The target is a STAS-like domain-containing protein from Alteromonadales, possibly a single domain of it.

Target sequence: MSEGIMEYKINLAKDFSEFPFGRYKDTDGEFTGEAFREDHLRPILIKIKSEDTLLIDLADVAIGIGSSFLNESFAGAVKKGYIDKESFLKILKIKCDDDLYEKEIKEYIIDATMNKNARS

Starting nanobody, numbered sequentially along the chain: EVQLLESGGGLVQPGGSLRLSCAASGRIGSILLLAWFRQAPGKERELVSEISVRGNTNYADSVKGRFTISRDNSKNTLYLQMNSLKPEDTAVYYCNAIMLEGSDTNNYWGQGTLVTVSS

Here is the predicted structure of the unmutated complex.
């Protein structure tokens, strides 16, 4: 019985950090793309269904989110196999004042498996 | 609404070359991914090659080294250069685009162009 559609939400600033930075926990501090991926994205992505949505709200982050953070968190989820790129593009929504982060994030997701032979 | 139109298919002898084109028209959003698929008689549609907006590419193992995907960003046109063609390459070739349109990610397909490789 999976009649209920789940609308998952994460506010990056409030739920993780106002100053997310860097790629790896062991070299870049506490609030990295790896940390966000493992602690916040993974628990949702491994159980999310095709009719569900995941909203990532970026509006309250204090200043610029780095490309290393976005790539390691979002593209990293695809590389780790937590979700395939087509499913991720379907369920993922990005809330921000402009669409530049959404485009950047979705481009990273697309490129995560570009060295593979198939696109499903 | 986006329309994709393939051209450049035809009959060619083994070892020959063809260049496929796919022109995008209509209200074109932000392109995320462009691809060529093909479907041979009695077989399922398969990915041939894809190119991201950042220029990264993938190729099916069966076409690596023989086919080259490219795009002309100024003309919204996708190309597939097919060299050293084999009878096994005979198929209808389809253009595919994934576009970001507002907050929606939409998938578009062309109607296909036939490539026949036969002596």

All structures and binding effects described here are computed predictions, not measurements.

Q: What does S30->N/I51->L do to the starting design?

A: Predicted binding is about the same, so neither edit is kept. CDR1 position 30 only grazes target K103 with either side chain. In CDR2, position 51 loses its faint touch on target M114, while binder T57 gains a backbone hydrogen bond with target N115.

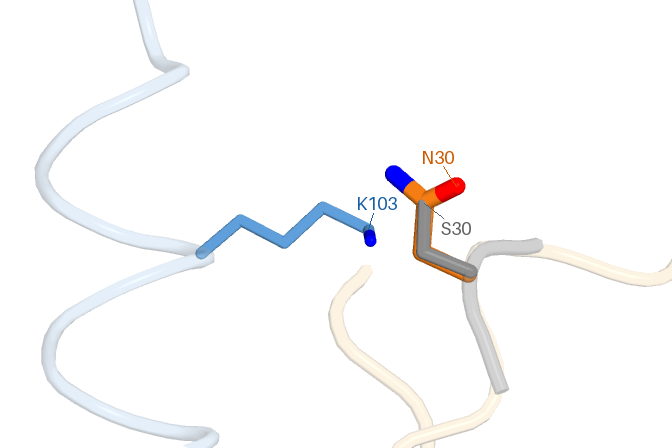
S30->N near target K103, with the old side chain gray, the new one orange and target residues blue. Each close-up shows one of several predicted models, with close polar atoms joined by dashes; the discussion ignores those that don't recur across predictions.

Q: How does R54->E/T57->H/S103->V/T105->S fare?

A: The predicted effect is strongly negative, with no reliable pose. In the starting design, binder R54 forms a salt bridge with target D111, and binder T105 hydrogen-bonds to target K106. Glutamate at 54 would face a like charge, a plausible cause, though the edits cannot be separated.

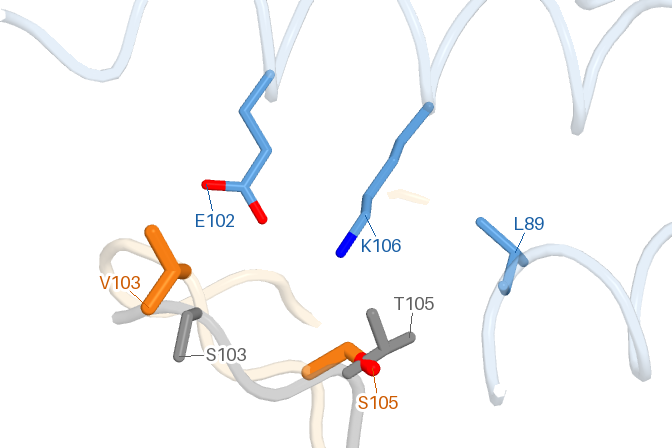
T105->S and S103->V overlaid on the earlier pose, with target L89, E102 and K106.

Q: What follows from S52->I/N58->G in CDR2?

A: Predicted binding is much weaker, and the placement becomes uncertain. Binder S52 hydrogen-bonds to target D111, binder N58 to the backbone of target T113, and both rest against target M114. Neither new side chain can make those bonds.

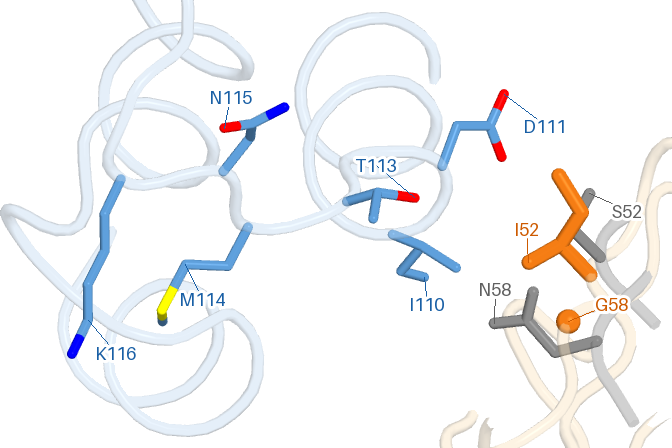
S52->I and N58->G near target D111, T113 and M114.

Q: What about T57->F?

A: The predicted effect is neutral, and the starting design stays. Threonine only brushes target M114, whereas phenylalanine lies against N117 and A118 in the target's C-terminal tail and makes a backbone hydrogen bond with N115. Binder R54 also packs against target D111. The added contacts bring no evident benefit.

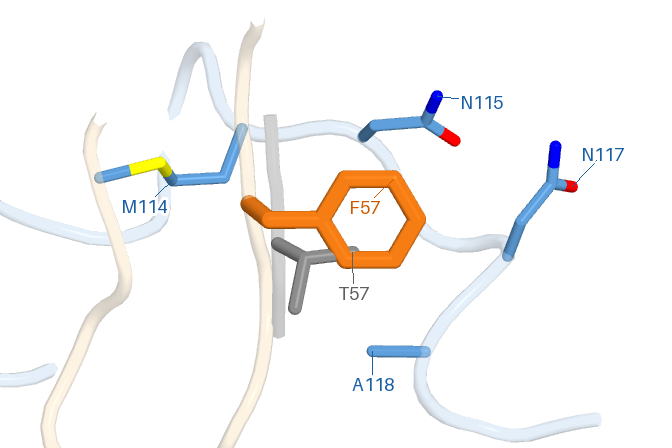
T57->F with target M114, N115, N117 and A118.

Q: What happens with S52->V?

A: This edit alone is expected to reduce affinity sharply, and no dependable pose emerges. Valine is only modestly larger than serine, but it is branched and has no hydroxyl for target D111. Lost bonding, crowding or both may be responsible.

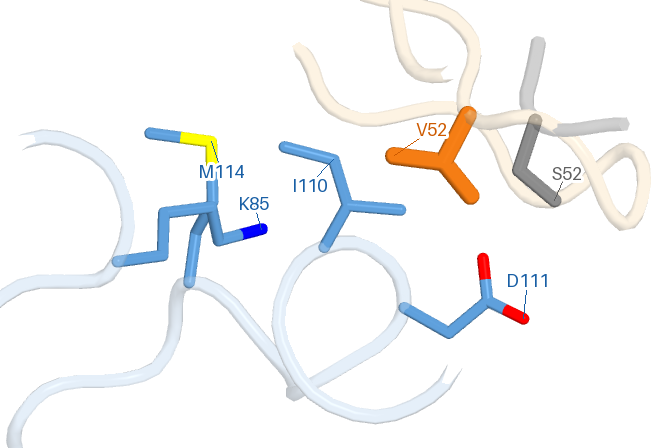
S52->V near target I110, D111 and M114.

Q: And with S52->Y?

A: Predicted binding is again much weaker, without a trustworthy pose. Tyrosine has a hydroxyl, but at the far end of a large ring. Reaching target D111 from here seems to require a short side chain.

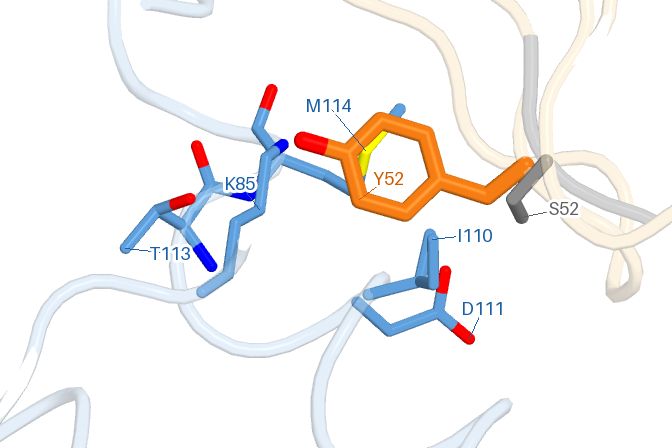
S52->Y overlaid on the earlier pose, near target D111 and M114.

Q: What does S103->H in CDR3 do?

A: The predicted effect is positive, and this becomes the best design so far. Serine only skims target K93, E102 and K106. Histidine reaches far enough to hydrogen-bond to E102, which probably helps. Binder S30 also settles against target K103, and the gain comes despite binder D104 losing its salt bridge with target K93.

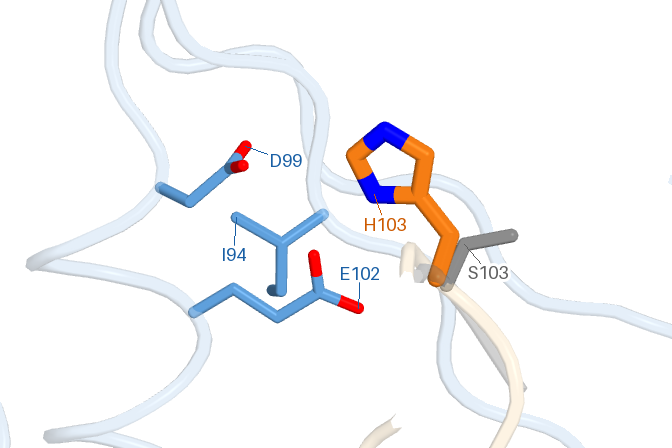
S103->H with target I94, D99 and E102.

Q: With H103 in the binder, how does S30->F/T105->V fare?

A: Predicted binding is stronger, and both edits carry forward. Binder F30 keeps the contact with target K103 and extends along the helix to E107. Binder V105 trades threonine's hydrogen bond to target K106 for packing against L89 and K106, and binder L32 now meets K106 too. The carbon stems of lysine and glutamate can suit nonpolar partners, but this step does not show which edit matters more.

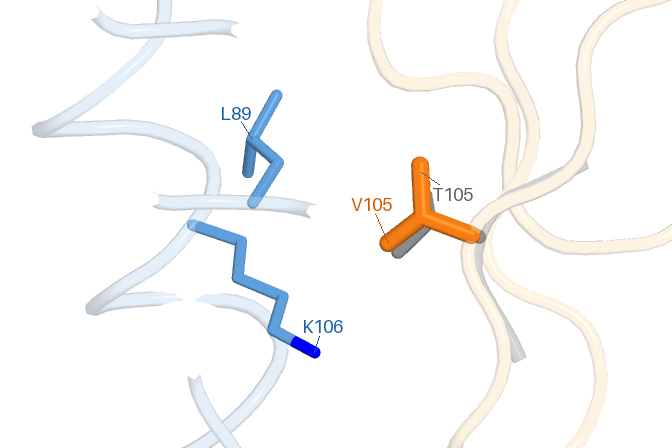
T105->V with target L89 and K106.

Q: What is the effect of L33->I/V105->Y?

A: The pair is expected to reduce affinity greatly, leaving the pose unresolved. Binder L33 sits against target I110 and M114, and binder V105 against target L89 and K106. Shifting a branch at 33 or adding a ring at 105 could spoil the fit.

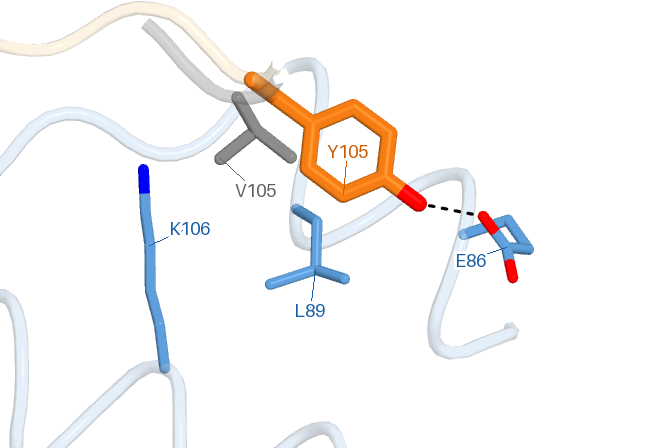
V105->Y with target E86, L89 and K106.

Q: What about V105->L?

A: The predicted effect is negative, so valine stays. Leucine still meets target L89 but loses K106, and binder L100 loses its packing against target K103. Both side chains are nonpolar, so valine's compact shape appears to matter.

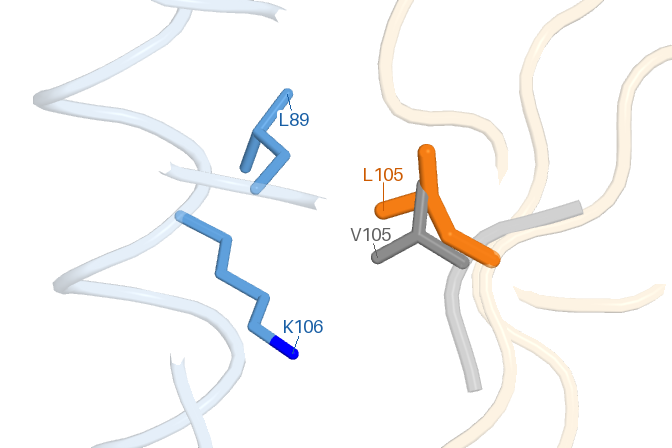
V105->L with target L89 and K106.

Q: How does I51->V/G55->V/Y59->H/L100->Y fare?

A: Predicted binding is far weaker, with no convincing pose. Of these binder residues, only L100 has steady target contacts, with E102 and K103. Tyrosine may crowd that site, or the other edits may distort CDR2. The contacts cannot settle which.

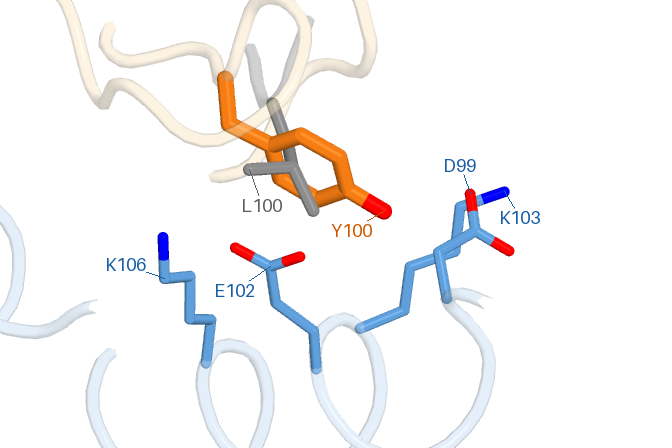
L100->Y with target D99, E102, K103 and K106.

Q: What does F30->Y do?

A: It is expected to enhance affinity, and it joins the best design so far. The ring still lies against target K103 and E107, and the added hydroxyl hydrogen-bonds to E107. Gaining a polar bond without giving up packing is the likely reason.

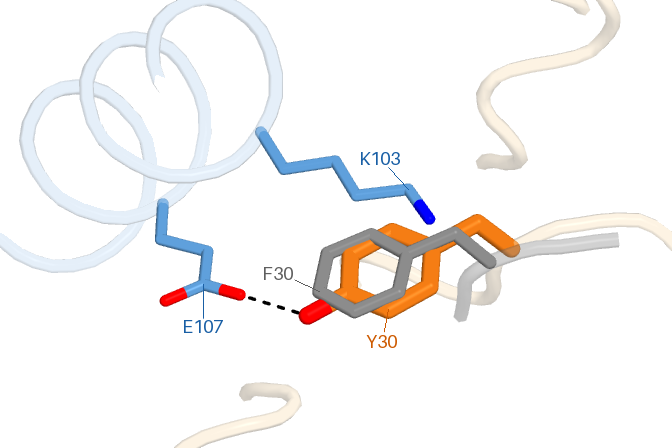
F30->Y with target K103 and E107.

Q: What does T57->F do in this background?

A: Predicted binding is essentially unchanged, and the edit is not kept. Binder T57 here has a backbone hydrogen bond with target N115. Phenylalanine exchanges it for packing against target A118, apparently an even trade.

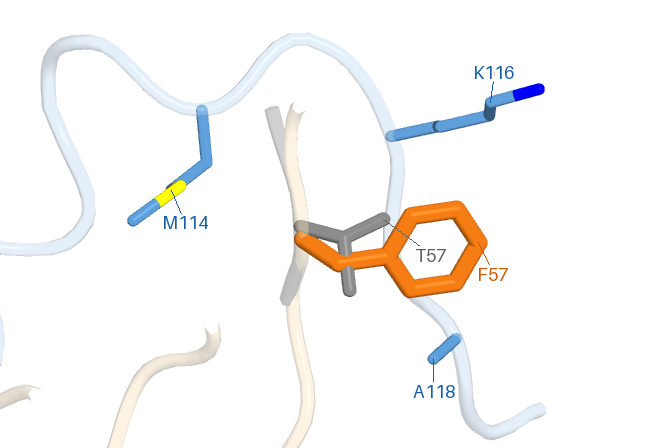
T57->F with target M114, K116 and A118.

Q: What follows from Y30->F/V53->G/N56->Y/T57->F?

A: The predicted effect is positive, and the whole set carries forward. Binder Y56 gives up asparagine's hydrogen bond to target D111, but keeps packing against D111 and M114 and reaches K116 and R119. Binder F57 lies along target A118, R119 and S120, with a backbone hydrogen bond to A118. Binder G55 forms a backbone bond with target S120, while binder R54 meets target Y108 and gains a backbone hydrogen bond with R119.

There are losses too. Target E107 no longer has the hydrogen bond from binder position 30, the packing from 53 or a salt bridge with R54, and binder H103 packs less against target E102. A broader hold on the tail plausibly outweighs these. No single edit can take the credit, especially as T57->F was neutral alone.

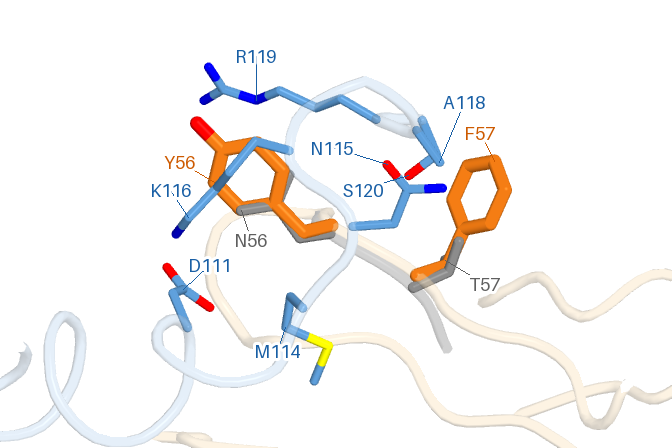
N56->Y and T57->F with target D111, M114, K116, A118, R119 and S120.

Q: How does L33->Y/R54->N/Y56->N/L100->N fare?

A: A large reduction in affinity is expected, and the pose is uncertain. The edits remove binder R54's charge opposite target D111 and Y56's ring against the tail. They also replace the leucines that meet target I110 and the E102 and K103 patch. Any of these could contribute.

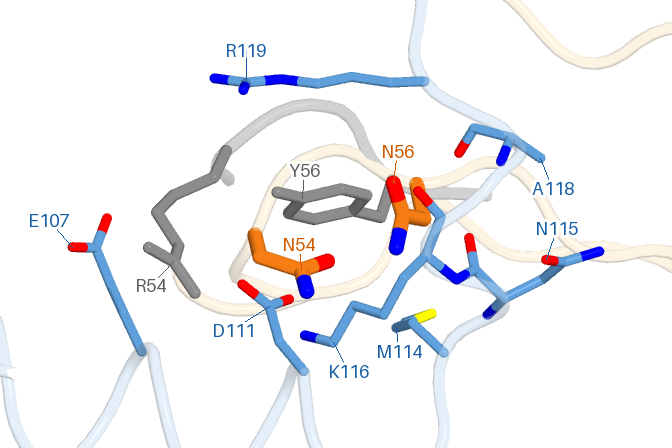
R54->N and Y56->N overlaid on the earlier pose, near target D111, M114 and R119.

Q: What about L32->I/L100->E?

A: The predicted effect is strongly negative, with no secure placement. Binder L32 fits against target K106, E107 and I110, where isoleucine's different branching may sit poorly. Glutamate at binder position 100 would bring a negative charge near target E102, although K103 is also close. Neither explanation is tested separately.

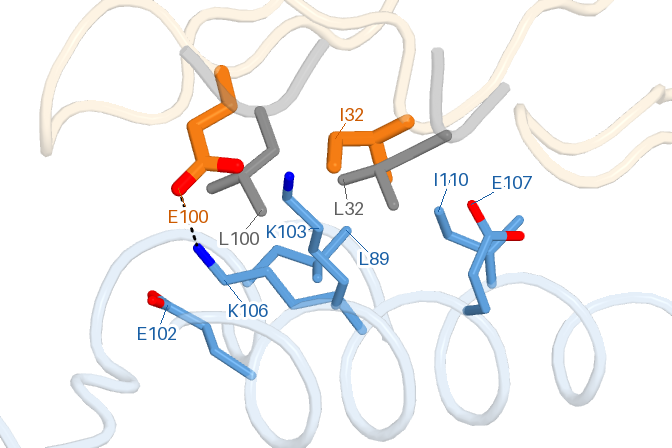
L32->I and L100->E with target E102, K103, K106, E107 and I110.

Q: What happens with S52->P?

A: Predicted binding is much weaker. Proline touches target D111 but cannot donate serine's hydrogen bond, and the nanobody shifts position. Binder L32 loses target I110, and the salt bridges from binder E50 to target K85 and binder R54 to target D111 disappear. A small polar residue at 52 seems to support the wider interface.

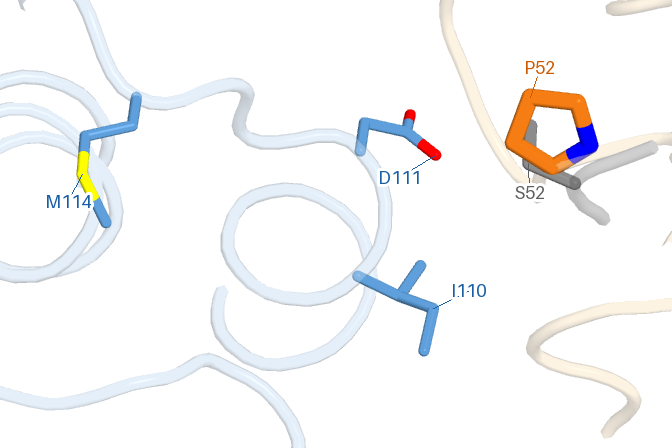
S52->P with target I110, D111 and M114.

The best design overall comes from the Y30->F/V53->G/N56->Y/T57->F step. Relative to the start it carries S30->F/V53->G/N56->Y/T57->F/S103->H/T105->V, and its predicted binding is much stronger, with a confidently modelled interface.

Final sequence: EVQLLESGGGLVQPGGSLRLSCAASGRIGFILLLAWFRQAPGKERELVSEISGRGYFNYADSVKGRFTISRDNSKNTLYLQMNSLKPEDTAVYYCNAIMLEGHDVNNYWGQGTLVTVSS

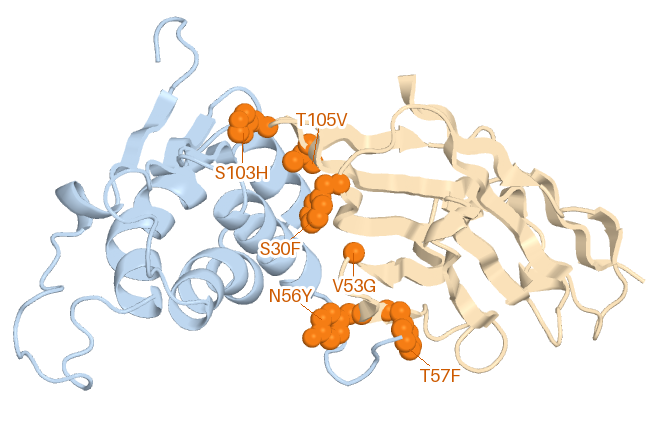
The final complex, with the target pale blue, the binder pale orange and side chains that differ from the start as orange spheres.

The predictions favor a binder that covers the target's helical surface from E102 to T113 and continues along its tail. Serine at binder position 52, bonded to target D111, is the clearest preference. Around it, the best design keeps R54 paired with target D111, E50 with target K85, and N58 bonded to the backbone of target T113 and N115.

Along the helix, the predictions favor an aromatic ring at binder position 30 over target K103 and E107, histidine at 103 for target E102, and compact valine at 105 against target L89 and K106. Binder leucines 32, 33 and 100 supply further packing. For the tail, aromatic residues at 56 and 57 are favored as part of a set with G53 and F30.

The predictions argue against branched, bulky or proline side chains at binder position 52, and against enlarging V105. Replacing R54 or those leucines also looks risky, though that evidence comes only from combined edits.